# Shaping a nanobody against a cysteine-rich CPCC protein

The surface this nanobody covers is mostly loop: a cysteine-rich stretch near the target's N-terminus and a proline-rich tail near its C-terminus, with part of a helix alongside. The target is a bacterial cysteine-rich CPCC protein, or possibly one domain of it.

Target sequence: MFYPCPCCGYLTRIEEEHGTYGICPVCYWEDDELQYREPDLPGGANDESLNEARVHFKKCGACAPMFVNDVRKPLPDEIPINNKK

Starting nanobody: QVQLVESGGGSVQAGGSLRLSCVASGDTDDIIFMGWFRQAPGKEREGVAALIVALETGYYADSVKGRFTVSLDNAKNTVYLQMNSLKPEDTALYYCAALSYESIITNPSGEFAYWGQGTQVTVSA

The two are predicted to dock like this:
């Protein structure tokens, strides 16, 4: 019933549709539909573009360095291996 | 598109070890998770281990935790599953699978979209 975050890939989204402005608790990416559709676009709900956020996540575990102390580890149900068919 | 090829399966006595390999090709920079699944005869396919590629962090099913280790060799686009202290219950067809940024778009439920053909692991008592 959960859906993957476009930044980190963990199953943290409740709704299938993008553009809910929900914040991923694992990487802090905010669900901005335009930044999802245009992954190089900065300056939306997130200052960084989706592609920049993906690079930051690889380096520090958050969509931007300012959030490294705000994120949490994924819950078991947020890891794709546990929700497979 | 991502293609996955497993190898390393075989037969071993209980308590033994095997190392499975999964070579990825194609759009490998797009991969978020690599995972290992298994299916024993008459049972549903179950997740065994997954690795989030960006952080090289592994996750494991409770039944294999402490015995199996997933790892990545980025230079070879290869994910390994080191299986130690094998039990007869580990007997199954093991599949490598991948989740990519592109597959999230086409499969929004977050299902693994790319699968290998599987490699057999048989553990005798």

Residues are numbered sequentially along each chain, not by an antibody scheme. All structures and outcomes here are computed predictions, and none has been tested in the lab.

At the start, the binder's CDR1 rests on target G9, Y10 and P80. CDR2 covers target Y10, F57, K58, P74, I79 and I81, while CDR3 reaches target P4, C7, E16, R54 and P80. Each round mutates the running best and is compared with it.

## Round 1: What do S103T, I105Y and S109T do together?

Predicted affinity falls sharply. These CDR3 positions start at the margins: binder S103 has no stable contact, I105 grazes target Y36, and S109 brushes target F2, Y3 and P4. The variant has no reliable modelled pose, so contacts cannot explain the drop, and all three mutations are discarded.

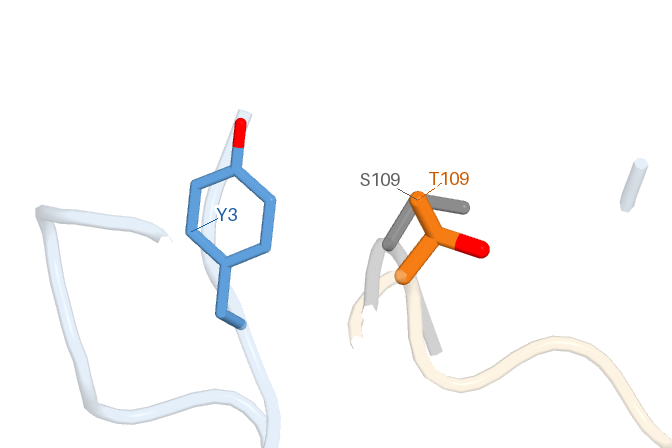
S109T near target Y3, with the old side chain in gray, the new one in orange and the target in blue. Here and below, any dashes link polar atoms that lie close in one sampled model; the discussion ignores those that don't recur across predictions.

## Round 2: How does CDR3 take Y101W, I104Y and P108N?

The variant is expected to be a much weaker binder. Originally, binder Y101 hydrogen-bonds to the target's C7 backbone and lies against R54, while binder I104 and P108 meet target P4 and E16. Larger rings might crowd the site, and losing proline might loosen the loop, but the new pose is too uncertain to tell.

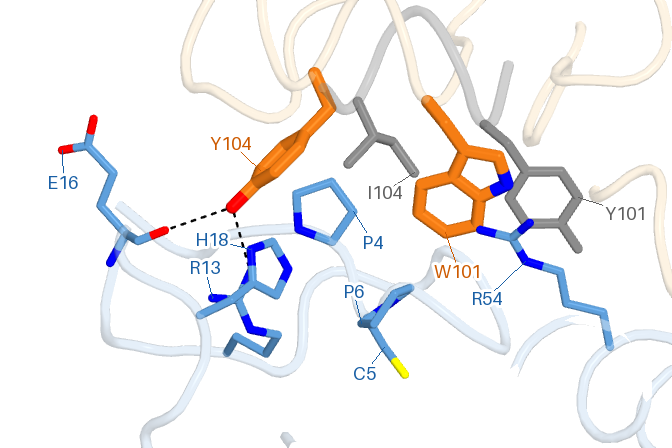
Y101W and I104Y among target P4, C5, P6, R13, E16, H18 and R54.

## Round 3: What follows from F33Y, I52T and Y59I?

Computed binding goes far down. Binder F33 in CDR1 and I52 and Y59 in CDR2 all normally touch target Y10, with Y59 also hydrogen-bonding to it. No trustworthy pose remains. Disturbing so much of that ring's surroundings is a plausible cause, though no single mutation can be blamed.

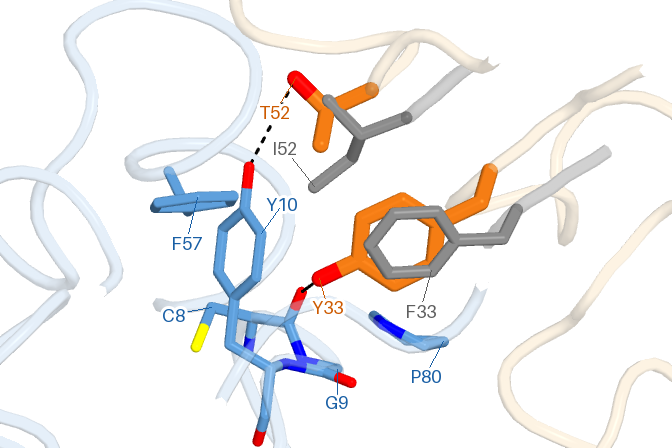
F33Y and I52T beside target C8, G9, Y10, F57 and P80.

## Round 4: Where do L99Q, Y101L and P108Y lead?

They are predicted to be severely damaging. In CDR3, glutamine replaces a leucine resting on target P80, leucine removes the tyrosine that engages target C7 and R54, and tyrosine replaces the proline against target E16. The variant cannot be placed with confidence, so the starting design remains the running best.

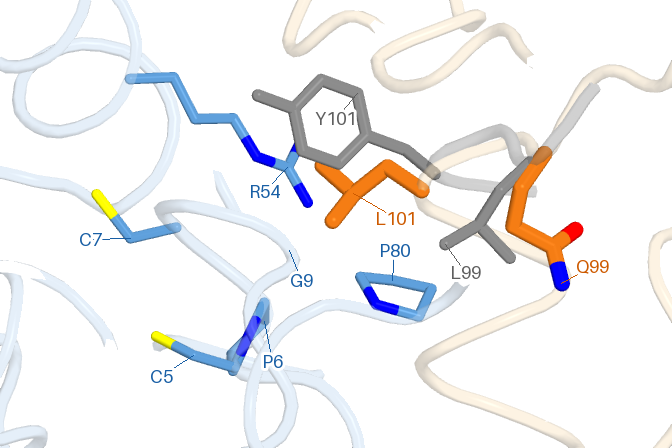
Y101L and L99Q, laid onto the earlier design's pose, with target C5, P6, C7, G9, R54 and P80.

## Round 5: What does S109T do alone?

It is predicted to be tolerated, with essentially no change. The serine only skims the target's N-terminus, whereas threonine, with its extra methyl, settles against target M1. That contact appears to be worth little, and the mutation is not kept. It also cannot, by itself, account for round 1.

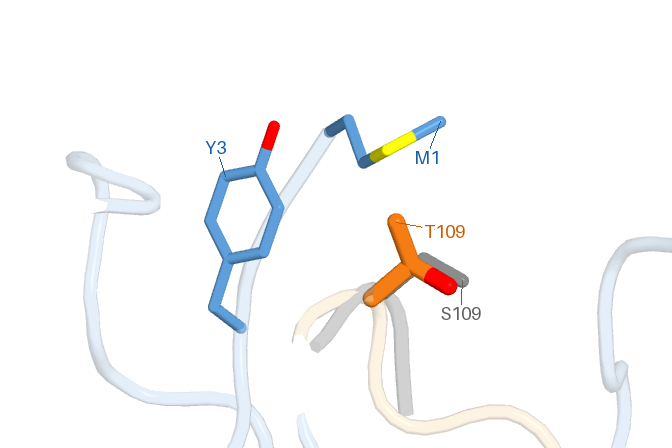
S109T next to target M1 and Y3.

## Round 6: How does A54L fare in CDR2?

It comes out behind in the prediction. Binder A54 lies against F57 and K58 on the target's helix, while leucine touches only K58. A larger hydrophobic side chain adds no new partner here, which suggests there is little room for it. Alanine stays.

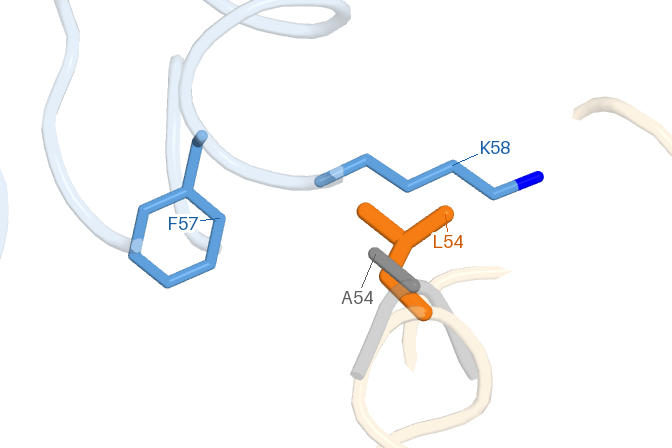
A54L beside target F57 and K58.

## Round 7: What comes of L99P, I104A and F112I?

Predicted affinity falls steeply. Binder L99 and F112 normally share target P80, and binder I104 covers target P4. All three CDR3 replacements offer less nonpolar surface, and proline also constrains the backbone. Either could matter, but there is no dependable pose to inspect.

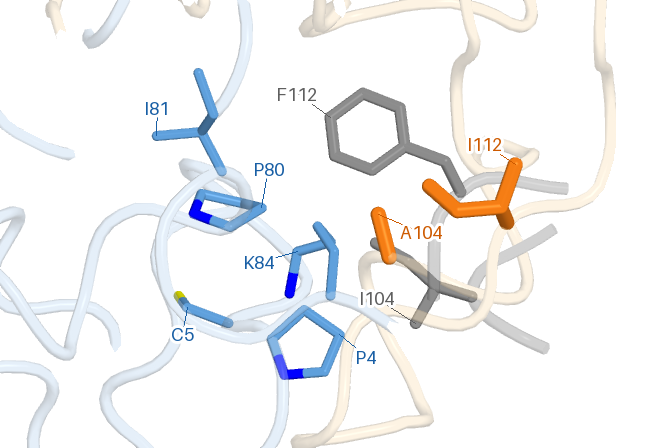
I104A and F112I, laid onto the earlier design's pose, with target P4, C5, P80, I81 and K84.

## Round 8: What about F112L by itself?

This single mutation is expected to make a far weaker binder. Binder F112 presses on target P80, and with leucine the model no longer finds a convincing pose. Aromatic faces pair well with proline rings, so position 112 probably needs a broad ring as well as hydrophobicity.

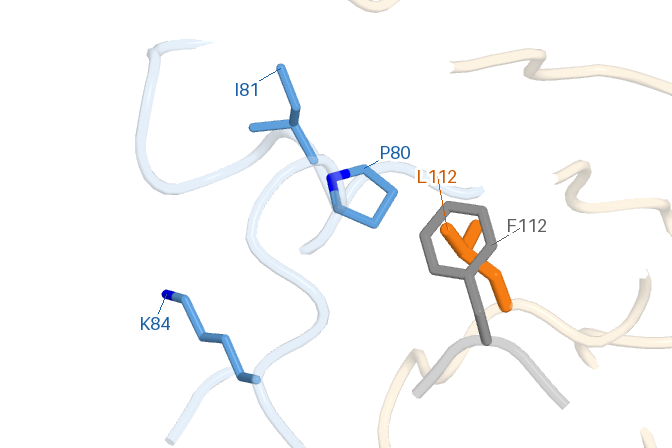
F112L near target P80, I81 and K84.

## Round 9: How do T28I, S100T and I105Y combine?

Computed binding goes up, and this becomes the running best. Binder positions 28 in CDR1 and 100 in CDR3 have no lasting target contact before or after. At 105, isoleucine only grazed target Y36, but tyrosine lies against it and hydrogen-bonds to its backbone. Meanwhile, binder Y101 loses its bond to the target's C7 backbone.

I105Y is the most visible candidate for the gain, but it is not isolated, and it also featured in round 1's steep drop.

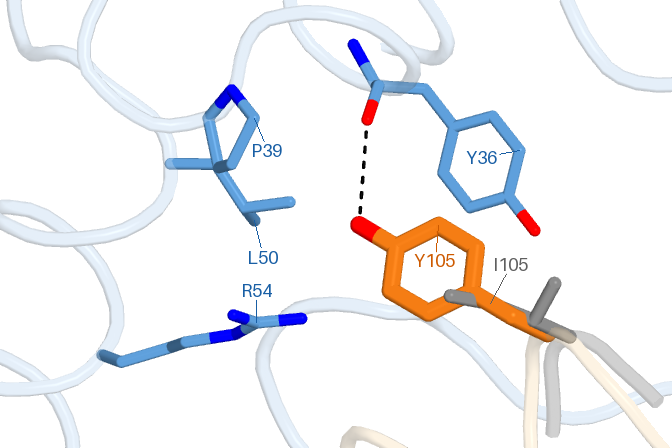
I105Y with target Y36, P39, L50 and R54.

## Round 10: What happens with F33L, I52M and Y105W?

The trio comes out far behind in the prediction. Binder L33 keeps target P80 but gives up G9 and Y10. Binder M52 retains target Y10 and F57, though nearby L55 slips off F57. Binder W105 touches target Y36 and R37 but lacks the tyrosine's hydrogen bond.

Binder Y101 regains its bond to target C7, evidently not enough to compensate. Thinner coverage of target Y10 may be part of the cost.

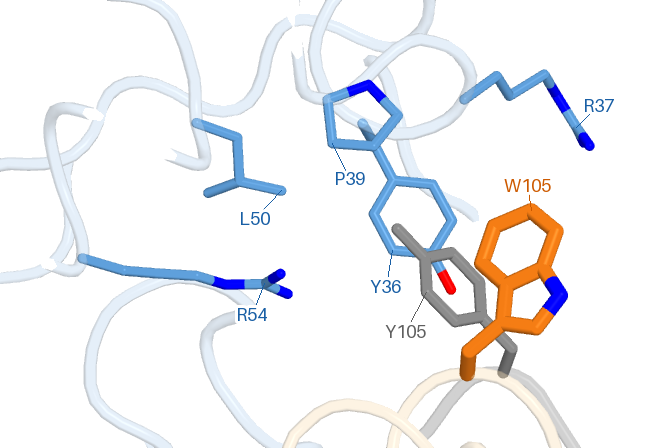
Y105W with target Y36, R37, P39, L50 and R54.

## Round 11: What does I52H change?

Predicted affinity rises substantially, making this the running best. Histidine keeps the isoleucine's contacts with target Y10 and F57 and adds a hydrogen bond to the target's C8 backbone. The position seems to suit a flat ring that can both nestle among aromatics and satisfy a polar backbone group.

Binder A54 loses touch with target F57, so losing that contact may not fully explain round 6.

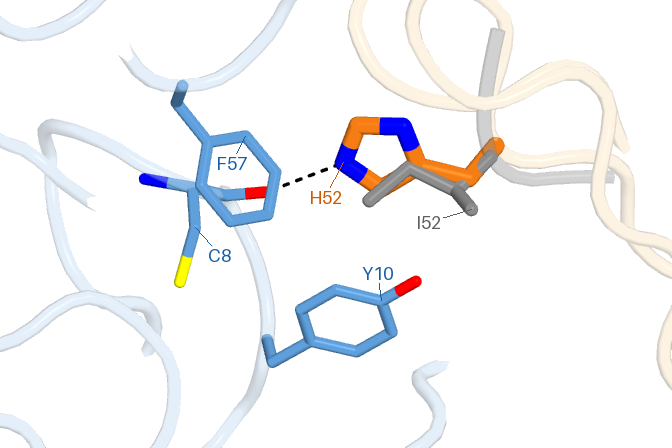
I52H among target C8, Y10 and F57.

## Round 12: What is the effect of F33L, L55R and Y59L?

Computed binding drops a long way. Binder R55 in CDR2 keeps target F57, reaches K58 and G61, and hydrogen-bonds to the K58 backbone. Binder F37 also picks up target I81.

However, binder L33 again abandons target G9 and Y10, L59 loses the hydrogen bond to target Y10 and the contact with P74, and L99 leaves target P80. The losses around Y10 plausibly outweigh the gains on the helix.

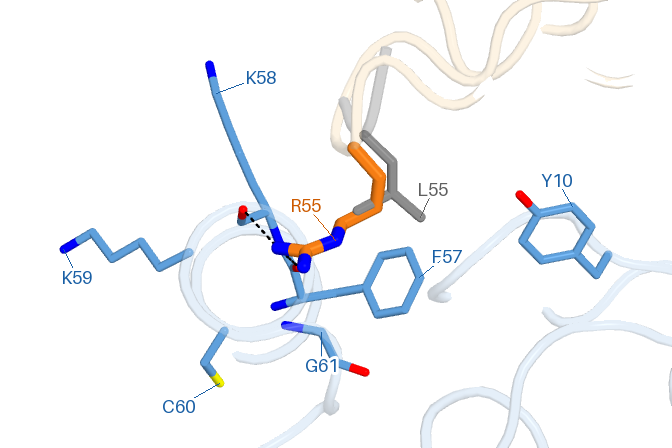
L55R beside target Y10, F57, K58, K59, C60 and G61.

## Round 13: How do M34I, S109T and F112Y play out?

They are predicted to be advantageous, and all three enter the running best. Binder position 34 in CDR1 stays clear of the target. T109 now rests on target Y3 and bonds through its backbone to target N83. Y112 keeps the ring against target P80, adds a hydrogen bond to that residue's backbone and touches N83.

More of the target's tail is engaged: the backbones of binder framework residues R45 and G47 bond to target K84 and N82, respectively, and binder E111 meets K84. Binder L99 loses target P80, and Y105 loses a hydrogen bond to the target's Y36 backbone. Since S109T was neutral in round 5, F112Y is a tempting explanation, but the credit belongs to the set.

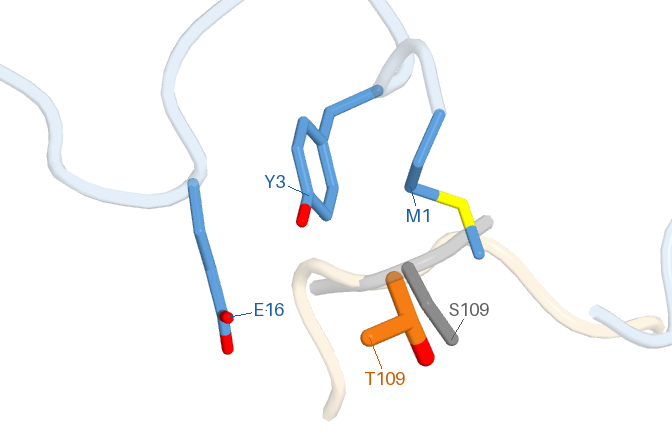
S109T with target M1, Y3 and E16.

## Round 14: What do P108L, G110L and Y112H bring?

Predicted affinity falls heavily. Binder L108 leaves target E16 and only brushes P4. L110 touches target P80 but loses the glycine's backbone bond to N83, and H112 holds no stable contact.

The framework bonds to target N82 and K84 vanish, as does binder A50's contact with I81. New CDR3 contacts with target Y3, P6 and Y36 apparently cannot make up for the looser hold on the tail.

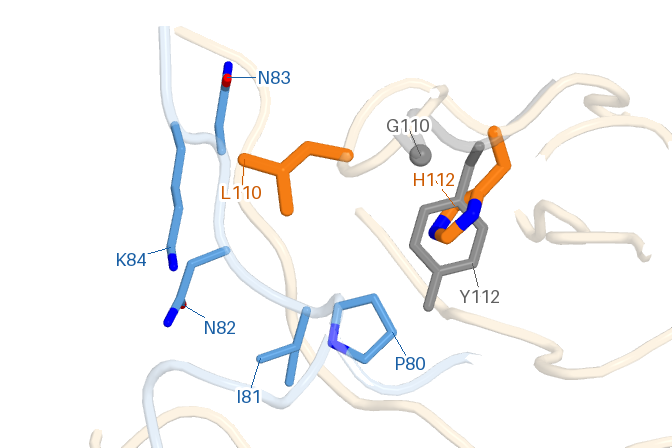
G110L and Y112H, with the old binder laid onto the new pose, near target P80, I81, N82, N83 and K84.

## Round 15: How does Y59V compare?

It is expected to be a weaker binder. Binder Y59 spans target Y10, P74, I79 and I81 and hydrogen-bonds to Y10, whereas valine reaches only the isoleucines. Contacts along the tail also reshuffle: binder R45, G47 and T109 lose backbone bonds, while F37, L99 and Y112 gain contacts. Tyrosine's length and hydroxyl probably let it bridge Y10 and the tail.

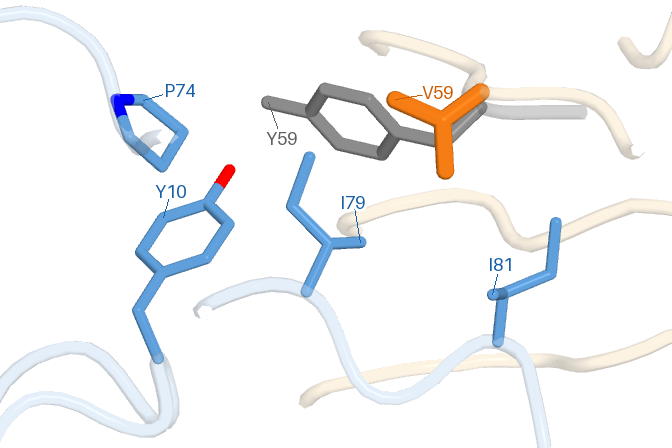
Y59V with target Y10, P74, I79 and I81.

## Round 16: What results from H52L, Y105P and P108G?

The combination is predicted to be highly damaging. Binder L52 still touches target Y10 and F57 but cannot make the histidine's bond to C8. P105 only skims target H18 and Y36, and G108 trades packing on target E16 for a backbone bond.

Binder I104 gains a backbone bond to target Y36, but R45, T109 and G110 lose theirs to the tail. The drop fits round 11's lesson about histidine, although moving a proline within CDR3 could also contribute.

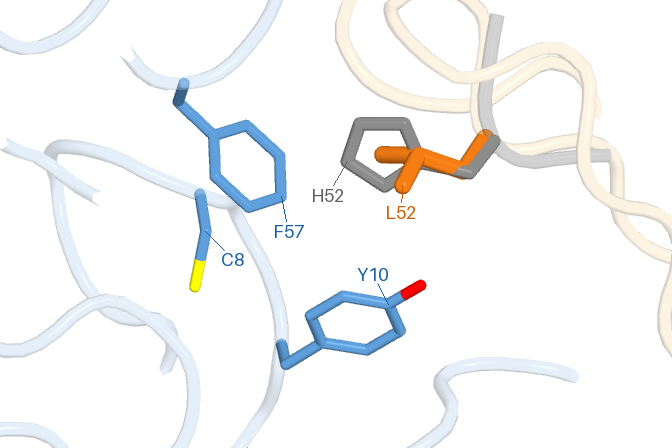
H52L among target C8, Y10 and F57.

## The best design and what this target wants

The overall best comes from round 13 and carries T28I, M34I, I52H, S100T, I105Y, S109T and F112Y. Its modelled interface is confident, and its predicted binding is far stronger than the starting nanobody's.

Final nanobody: QVQLVESGGGSVQAGGSLRLSCVASGDIDDIIFIGWFRQAPGKEREGVAALHVALETGYYADSVKGRFTVSLDNAKNTVYLQMNSLKPEDTALYYCAALTYESIYTNPTGEYAYWGQGTQVTVSA

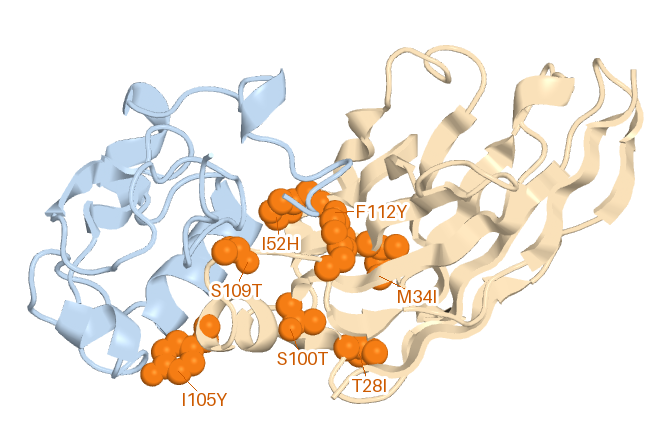
The whole final complex, with the target in pale blue, the binder in pale orange and side chains that differ from the start as orange spheres.

The predictions favor rings around target Y10. Histidine at binder 52 adds a bond to the C8 backbone, and tyrosine at 59 links Y10 to the tail. Both are supported by single mutations. Phenylalanine at 33 also looks worth keeping, though it was only replaced in combinations.

At target P80, the predictions favor phenylalanine or tyrosine at binder 112, with tyrosine also bonding to the backbone. The best design holds target N82, N83 and K84 through the backbones of binder R45, G47, T109 and G110. Tyrosine at 105 against target Y36 and proline at 108 against target E16 are favored too, on evidence from combined mutations only.

The predictions argue against swapping the interface rings for aliphatic side chains, enlarging binder A54 to leucine, and gaining peripheral contacts at the expense of the hold on target Y10 or the tail.